Client: My target is an SprT-like domain-containing protein: MKTKWLNRRVAAPGPFLCLVLSQEECDAAMKACKLPATPYLASPRADATTHLLTNSKGESVAIVALGETLGRSSIEIAGLLVHEAVHVWQEHCANIGERRCGSEQEAYGIQGIAQTLLEEYARRIA

The starting design is a 79-residue minibinder: GLRWRVMFPNGESVEVTLEAFREEFREARNIDPDDPERLAFYRDVLWYMLNMFSADDDLSPEDRRFVRRARRFYDRLFG

This is the structural model for those sequences.
């Protein structure tokens, strides 16, 4: 199984993104990063989880795990992915030492991450 | 070196290392039992760390003993 690393659109250097829909996909993504297998969700009750990886050069990866989608509407899933995009943006700002991004930089940053995740999810269910 | 953090449901992130596990365990013993949000957070963090480190074959004997102690604590409090 190959991990698909999604391009960052709105900030450079921003994290490479990966959307995983299962434990198996998360294990593959972690292996690609030379990390051991790990629970893909932070708890049995979590609907989604973001794993944040940063190397010593400041380069970063965000692995966004989406849990069970059976019985969820597309709107509900989109909301979950937007929620995770905010986590990714917040960690990106922390990684580059910028605590006070302008309101528009933040809005566009989150929008770009969320669109990337949503586009990938749409491709995965097509 | 790769640094690895996980975002938990309450929005807090925790680094996935034994050092962080030990610190979170220390804090978990001091939880206000009447604070359900903090209780839920430490339940999730300890669950995650136990799943991550219980299968690690490379732990020192000291770290293995710590993980077993943390497992017993978790089972008593949340089991």
């Amino acid at each position: 199984m190959k991990t698909k690393w999604l391009n960052r659109r709105v900030a450079a250097p921003g994290p490479f993104l990966c959307l995983v829909l299962s434990q198996e996909e998360c294990d593959a993504a972690m292996k690609a990063c030379k990390l051991p297998a790990t629970p893909y969700l932070a708890s049995p009750r979590a609907d989604a989880t973001t794993h944040l990886l940063t190397n010593s050069k400041g380069e970063s990866v965000a692995i966004v795990a989406l849990g069970e989608t059976l019985g969820r509407s597309s709107i509900e899933i989109a909301g979950l992915l937007v929620h995770e995009a905010v986590h990714v943006w917040q960690e990106h700002c922390a990684n580059i030492g910028e605590r006070r991004c302008g309101s528009e930089q933040e809005a566009y940053g989150i929008q770009g991450i969320a669109q990337t995740l949503l586009e990938e999810y749409a491709r995965r269910i097509a | 070196g790769l640094r690895w953090r996980v975002m938990f449901p309450n929005g807090e992130s925790v680094e996935v290392t034994l050092e962080a596990f030990r610190e979170e365990f220390r804090e978990a013993r001091n939880i206000d039992p009447d604070d359900p949000e903090r209780l839920a957070f430490y339940r999730d963090v300890l669950w995650y760390m136990l799943n991550m480190f219980s299968a690690d074959d490379d732990l020192s004997p000291e770290d293995r003993r710590f993980v077993r102690r943390a497992r017993r604590f978790y089972d008593r409090l949340f089991g």

How does it sit?

Consultant: All the structures and outcomes here come from computation, with no experimental measurement. The binder's first strand pairs with a target strand, R3, R5 and M7 making backbone hydrogen bonds to the target's T54, L52 and T50. Binder W4 rests among the target's M30, L35, P36, T38 and L53. The binder's second helix lies along a target loop, where its W47 and Y48 cover P39 and A42 and its D44 forms a salt bridge with R45.

Client: What does M7Q/D44H do?

Consultant: It underperforms the start in silico by a wide margin. Q7 loses the target's T50 and H87, and its backbone bond shifts to L52. H44 gives up the salt bridge to target R45. Either loss could be responsible.

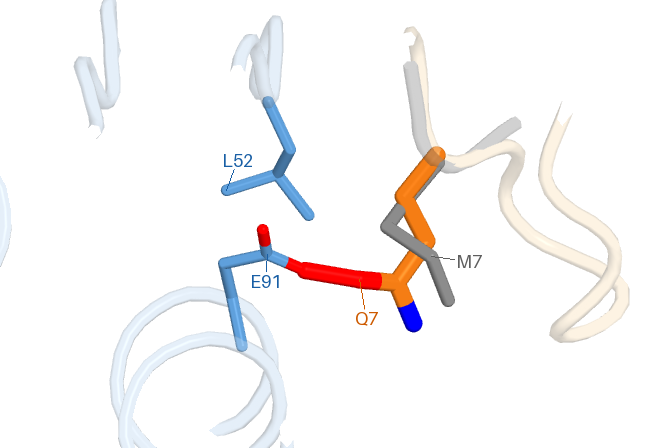
M7Q near target L52 and E91, with the old binder laid onto the new pose, the old side chain gray, the new one orange and target residues blue. Only one of the repeated predictions is pictured each time, with dashes for its possible hydrogen bonds; only those that persist from model to model count as bonds in the text.

Client: And W4Y/Y48F?

Consultant: This mutant outperforms the start in silico and becomes the baseline. Y4 keeps the target's M30 and L53 and adds hydrogen bonds to T38 and H51. F48, lacking a hydroxyl, drops its bonds to target T38 and P39 but still covers P39 and A42. Tyrosine's mix of ring and polar tip may suit position 4, though the credit belongs to the pair.

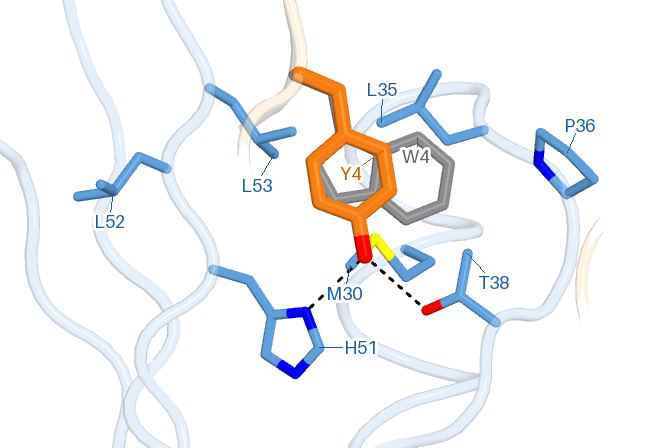
W4Y with target M30, T38, H51 and L53.

Client: How about Y4T/F8L?

Consultant: In silico it underperforms the baseline. T4 only grazes the target's L35, L52 and L53, and L8 hardly reaches A42. Threonine has a hydroxyl but is probably too short to place it where tyrosine does.

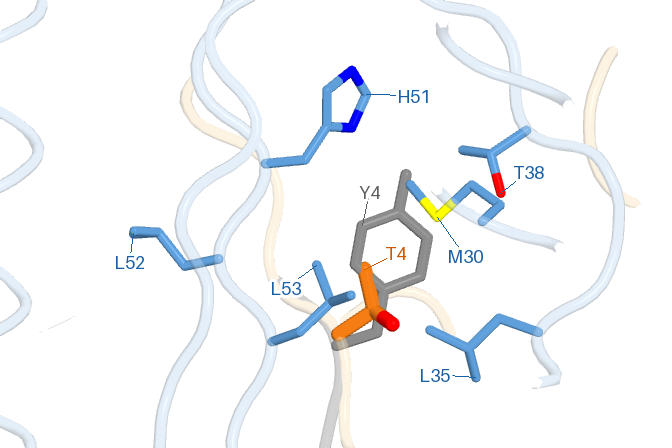
Y4T with target L35, T38, H51 and L53.

Client: What comes of M7I/M52R?

Consultant: It outperforms the baseline in silico, so both swaps are carried forward. I7 keeps methionine's contacts with target T50, L52 and H87 and adds E91, while binder R52 meets the target's P36 and T38 as methionine does. Branched isoleucine generally suits strands, which may help, but neither swap is isolated. In this baseline, binder R5 forms a salt bridge with target E91, and Y4 hydrogen-bonds only to H51.

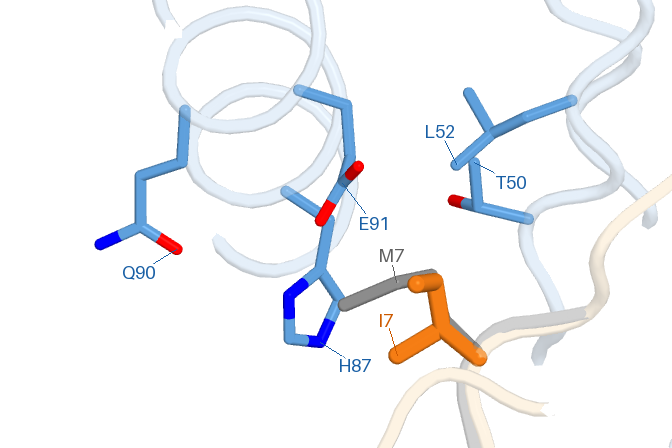
M7I with target T50, L52, H87 and E91.

Client: What about Y4Q/R5K?

Consultant: It ties with the baseline in silico, so neither swap is kept. Q4 loses the target's M30 and H51 but hydrogen-bonds to T38, which may compensate for the missing ring. K5 preserves the salt bridge to target E91.

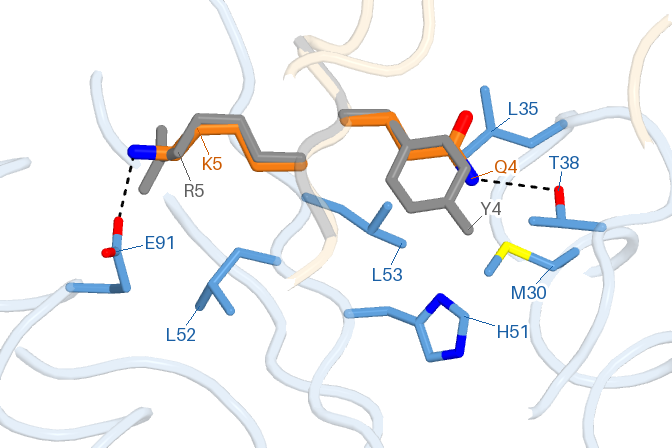
Y4Q and R5K with target T38, H51, L53 and E91.

Client: And L2P/N51H?

Consultant: The predicted result is about the same. P2 stays against target L35 and trades N55 for L53. The binder's new H51 touches target P39 just as asparagine does, so little changes at either site.

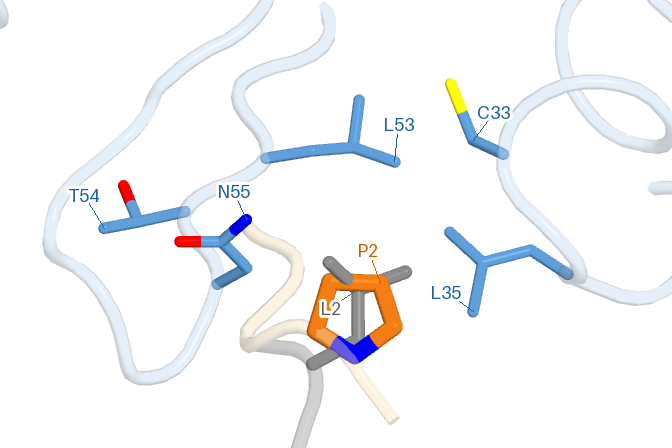
L2P with target L35, L53 and N55.

Client: How does Y4Q/R52Y fare?

Consultant: It holds level in silico. Q4 again hydrogen-bonds to target T38, while binder Y52 keeps P36 and T38 and adds P39. A second tie with glutamine suggests that position 4 can manage without a ring.

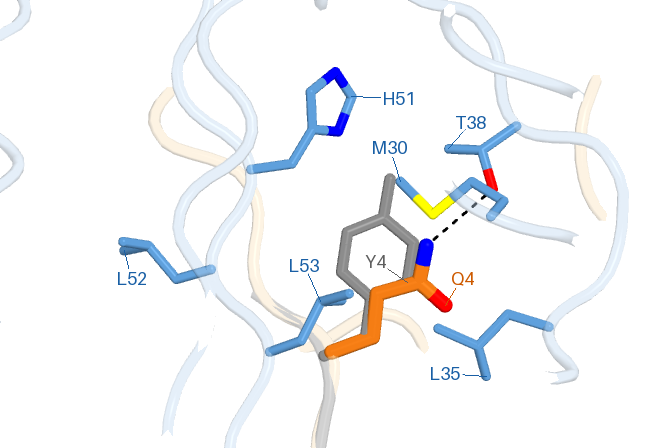
Y4Q with target M30, T38, H51 and L53.

Client: What happens with R3Y/D44L?

Consultant: This one badly underperforms in silico. Y3 keeps the backbone bond to target T54 and adds side-chain contact there. L44 still touches target S43, but loses aspartate's hydrogen bond to it and the salt bridge to R45. Removing the negative charge looks the likelier cause.

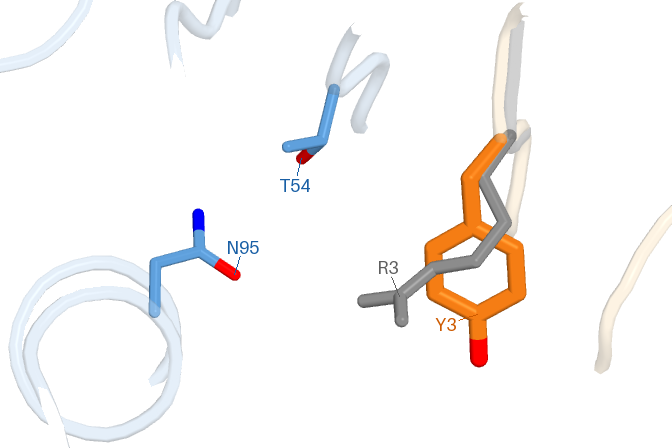
R3Y with target T54 and N95.

Client: And R5K/F8M?

Consultant: It matches the baseline in silico. K5 maintains the salt bridge with target E91, and M8 takes over phenylalanine's contact with A42. Both swaps conserve the basic chemistry, one positive and one hydrophobic.

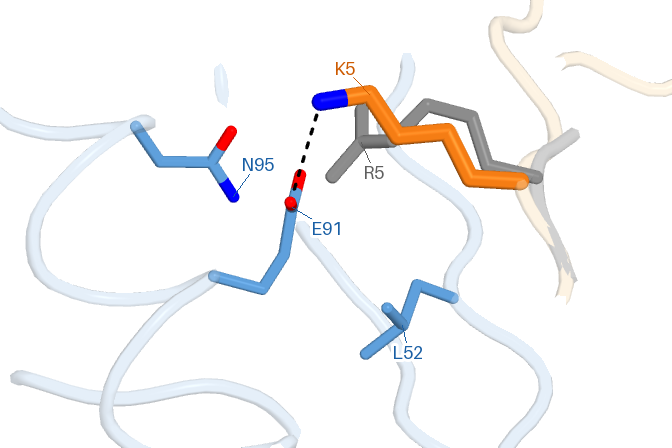
R5K with target L52, E91 and N95.

Client: What about L2F/R5K?

Consultant: The prediction is essentially unchanged. F2 leaves target L35 and spreads over C33, L53, T54 and V61 while keeping N55, and K5 still pairs with E91. The broader contact brings no evident gain.

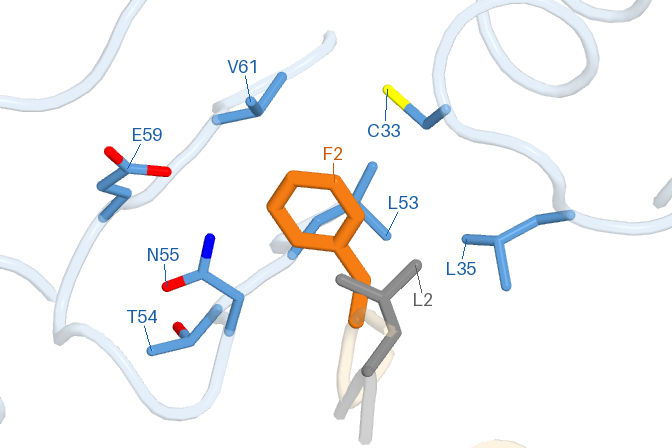
L2F with target C33, L35, L53, N55 and V61.

Client: How does R5E/I7A do?

Consultant: The mutant underperforms in silico. E5 puts a negative charge near target E91, although binder R3 picks up a salt bridge there. A7 keeps its backbone bond, but its small side chain reaches only target H87. Repulsion and lost packing are both plausible causes.

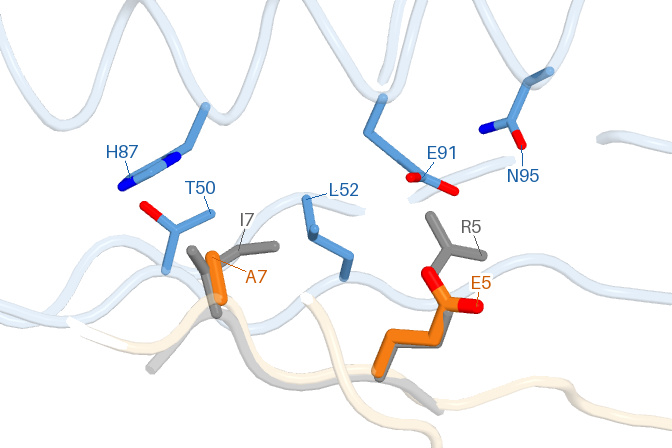
I7A and R5E with target T50, L52, H87 and E91.

Client: And Y4N/F8P?

Consultant: In silico, it underperforms heavily. N4, shorter than glutamine, touches only target L53 and makes no hydrogen bond. P8 scarcely meets A42, and binder I7 loses target L52. Proline lacks a backbone amide hydrogen and may disturb the strand, so the blame cannot be assigned.

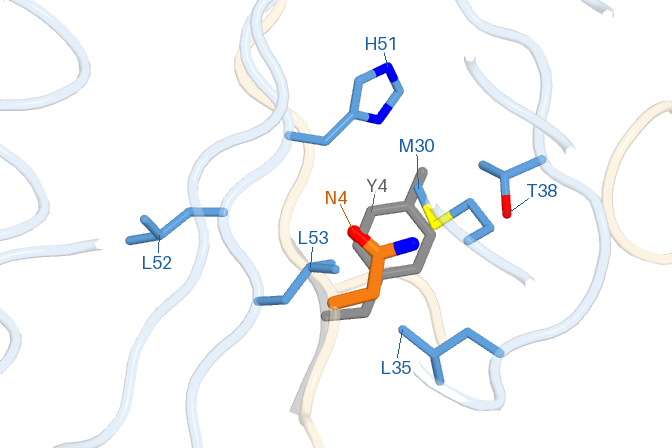
Y4N with target M30, T38, H51 and L53.

Client: What does Y4I/V6L give?

Consultant: It underperforms the baseline by a long way in silico. I4 retains the target's L35 and L53 but loses M30, T38 and H51, hydrogen bond included. L6 adds target A42 and T49 to valine's contact with H51. Hydrophobic character alone may not suffice at position 4, though the larger leucine could also be costly.

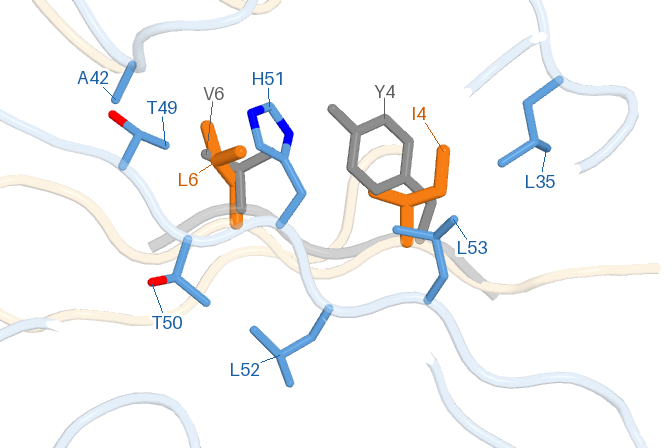
Y4I and V6L with target L35, A42, T49, H51 and L53.

Client: How about D44T/F48V?

Consultant: It underperforms sharply in silico. T44 has neither the salt bridge to target R45 nor the hydrogen bond to S43, and the smaller V48 keeps A42 but loses P39. Both swaps reduce the helix's contact with the target loop, and such branched residues also tend to suit helices poorly.

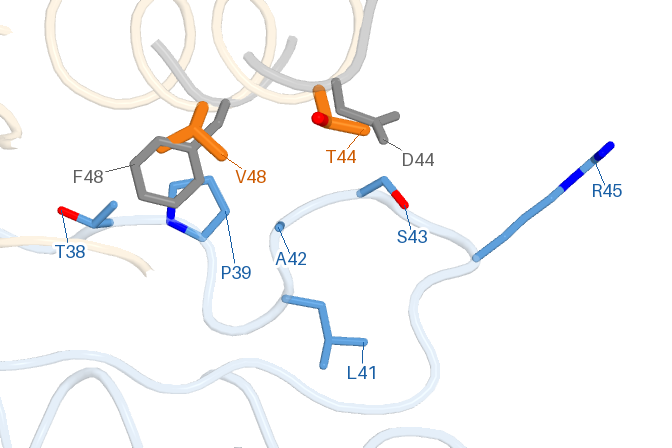
F48V and D44T with target P39, A42, S43 and R45.

Client: And R3T/R52G?

Consultant: It comes out even in silico. T3 keeps the backbone bond to target T54, and binder G52 only brushes the target's A37, T38 and P39. Binder R5 also loses its salt bridge. Neither replaced arginine seems essential, which hints that I7 matters more in the earlier M7I/M52R gain.

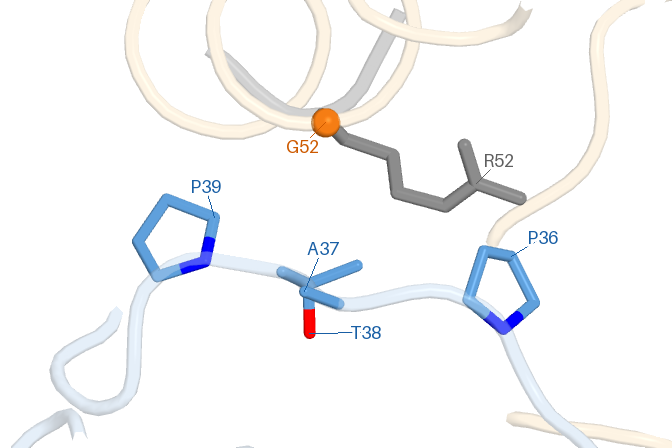
R52G with target P36, A37, T38 and P39.

Client: What about R5N/F8I?

Consultant: The computed outcome is on a par with the baseline. N5 keeps the backbone bond to target L52 without a salt bridge to E91. I8 makes only slight contact with target A42, while binder P9 gains S43. Both the salt bridge and the ring appear dispensable.

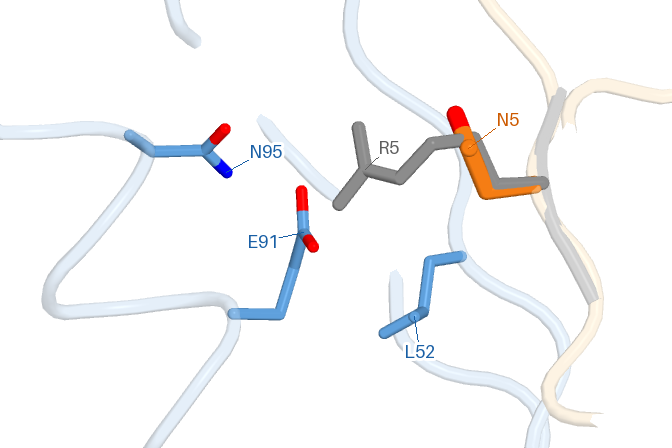
R5N with target L52, E91 and N95.

Client: How does L2N/I7K turn out?

Consultant: It underperforms the baseline in silico. N2 loses target L35 and hydrogen-bonds to the backbone of S56. K7 gains a salt bridge with target E91 but gives up side-chain contact with T50 and L52. The new polar bonds apparently do not repay the lost hydrophobic packing.

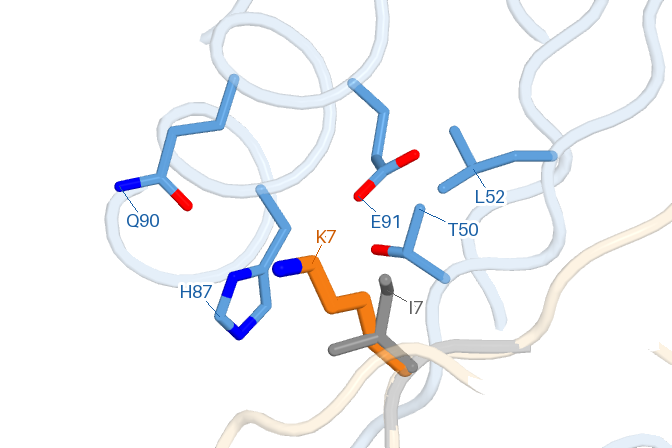
I7K with target T50, L52, H87 and E91.

Client: And Y4F/R52L?

Consultant: In silico this pair underperforms. F4 touches the same target residues as tyrosine but cannot hydrogen-bond to H51, and binder L52 keeps target T38 while losing P36. Since even glycine is tolerated at position 52, the missing hydroxyl is the stronger suspect.

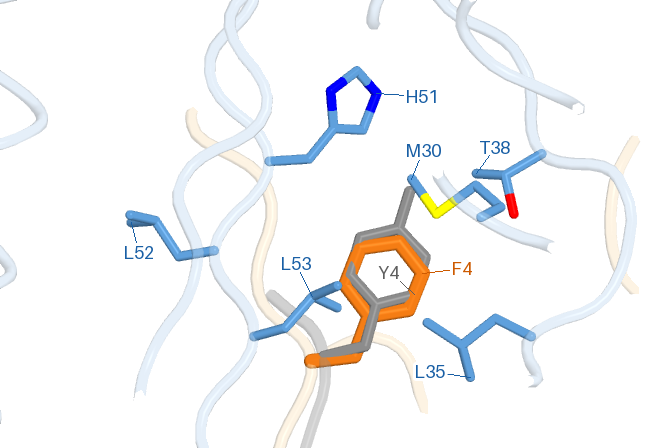
Y4F with target M30, L35, T38, H51 and L53.

Client: Which design is best overall?

Consultant: The baseline carrying W4Y/M7I/Y48F/M52R. It far outperforms the start in silico, and its interface is predicted with confidence.

Its sequence is: GLRYRVIFPNGESVEVTLEAFREEFREARNIDPDDPERLAFYRDVLWFMLNRFSADDDLSPEDRRFVRRARRFYDRLFG

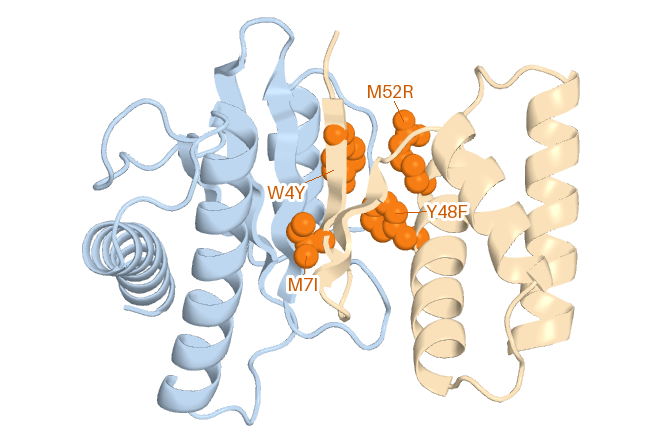
The whole final complex, with the target pale blue, the binder pale orange and side chains that differ from the start as orange spheres.

Client: So what does this target want from a binder?

Consultant: The predictions favor a strand paired with the target's T50, L52 and T54, plus a helix covering its loop from P36 to R45. Every mutant carries two swaps, so preferences at single positions are inferences.

On the binder's strand, position 4 does best with a side chain that reaches target T38 or H51 and hydrogen-bonds there, as tyrosine and glutamine do. Position 7 favors a substantial hydrophobic residue, such as isoleucine, against target T50, L52 and H87. On the helix, the predictions favor aspartate at 44 facing target R45, since every mutant replacing it fares far worse. The aromatic W47 and F48 cover target P39 and A42, though W47 is never varied. Binder positions 2, 3, 5, 8, 51 and 52 each tolerate some change.

The swaps to avoid, going by the predictions, are short or purely hydrophobic residues at 4, small or polar ones at 7, and any loss of the negative charge at 44. Glutamate at 5, leucine at 6, proline at 8 and valine at 48 also call for caution, although each appears only alongside another suspect swap.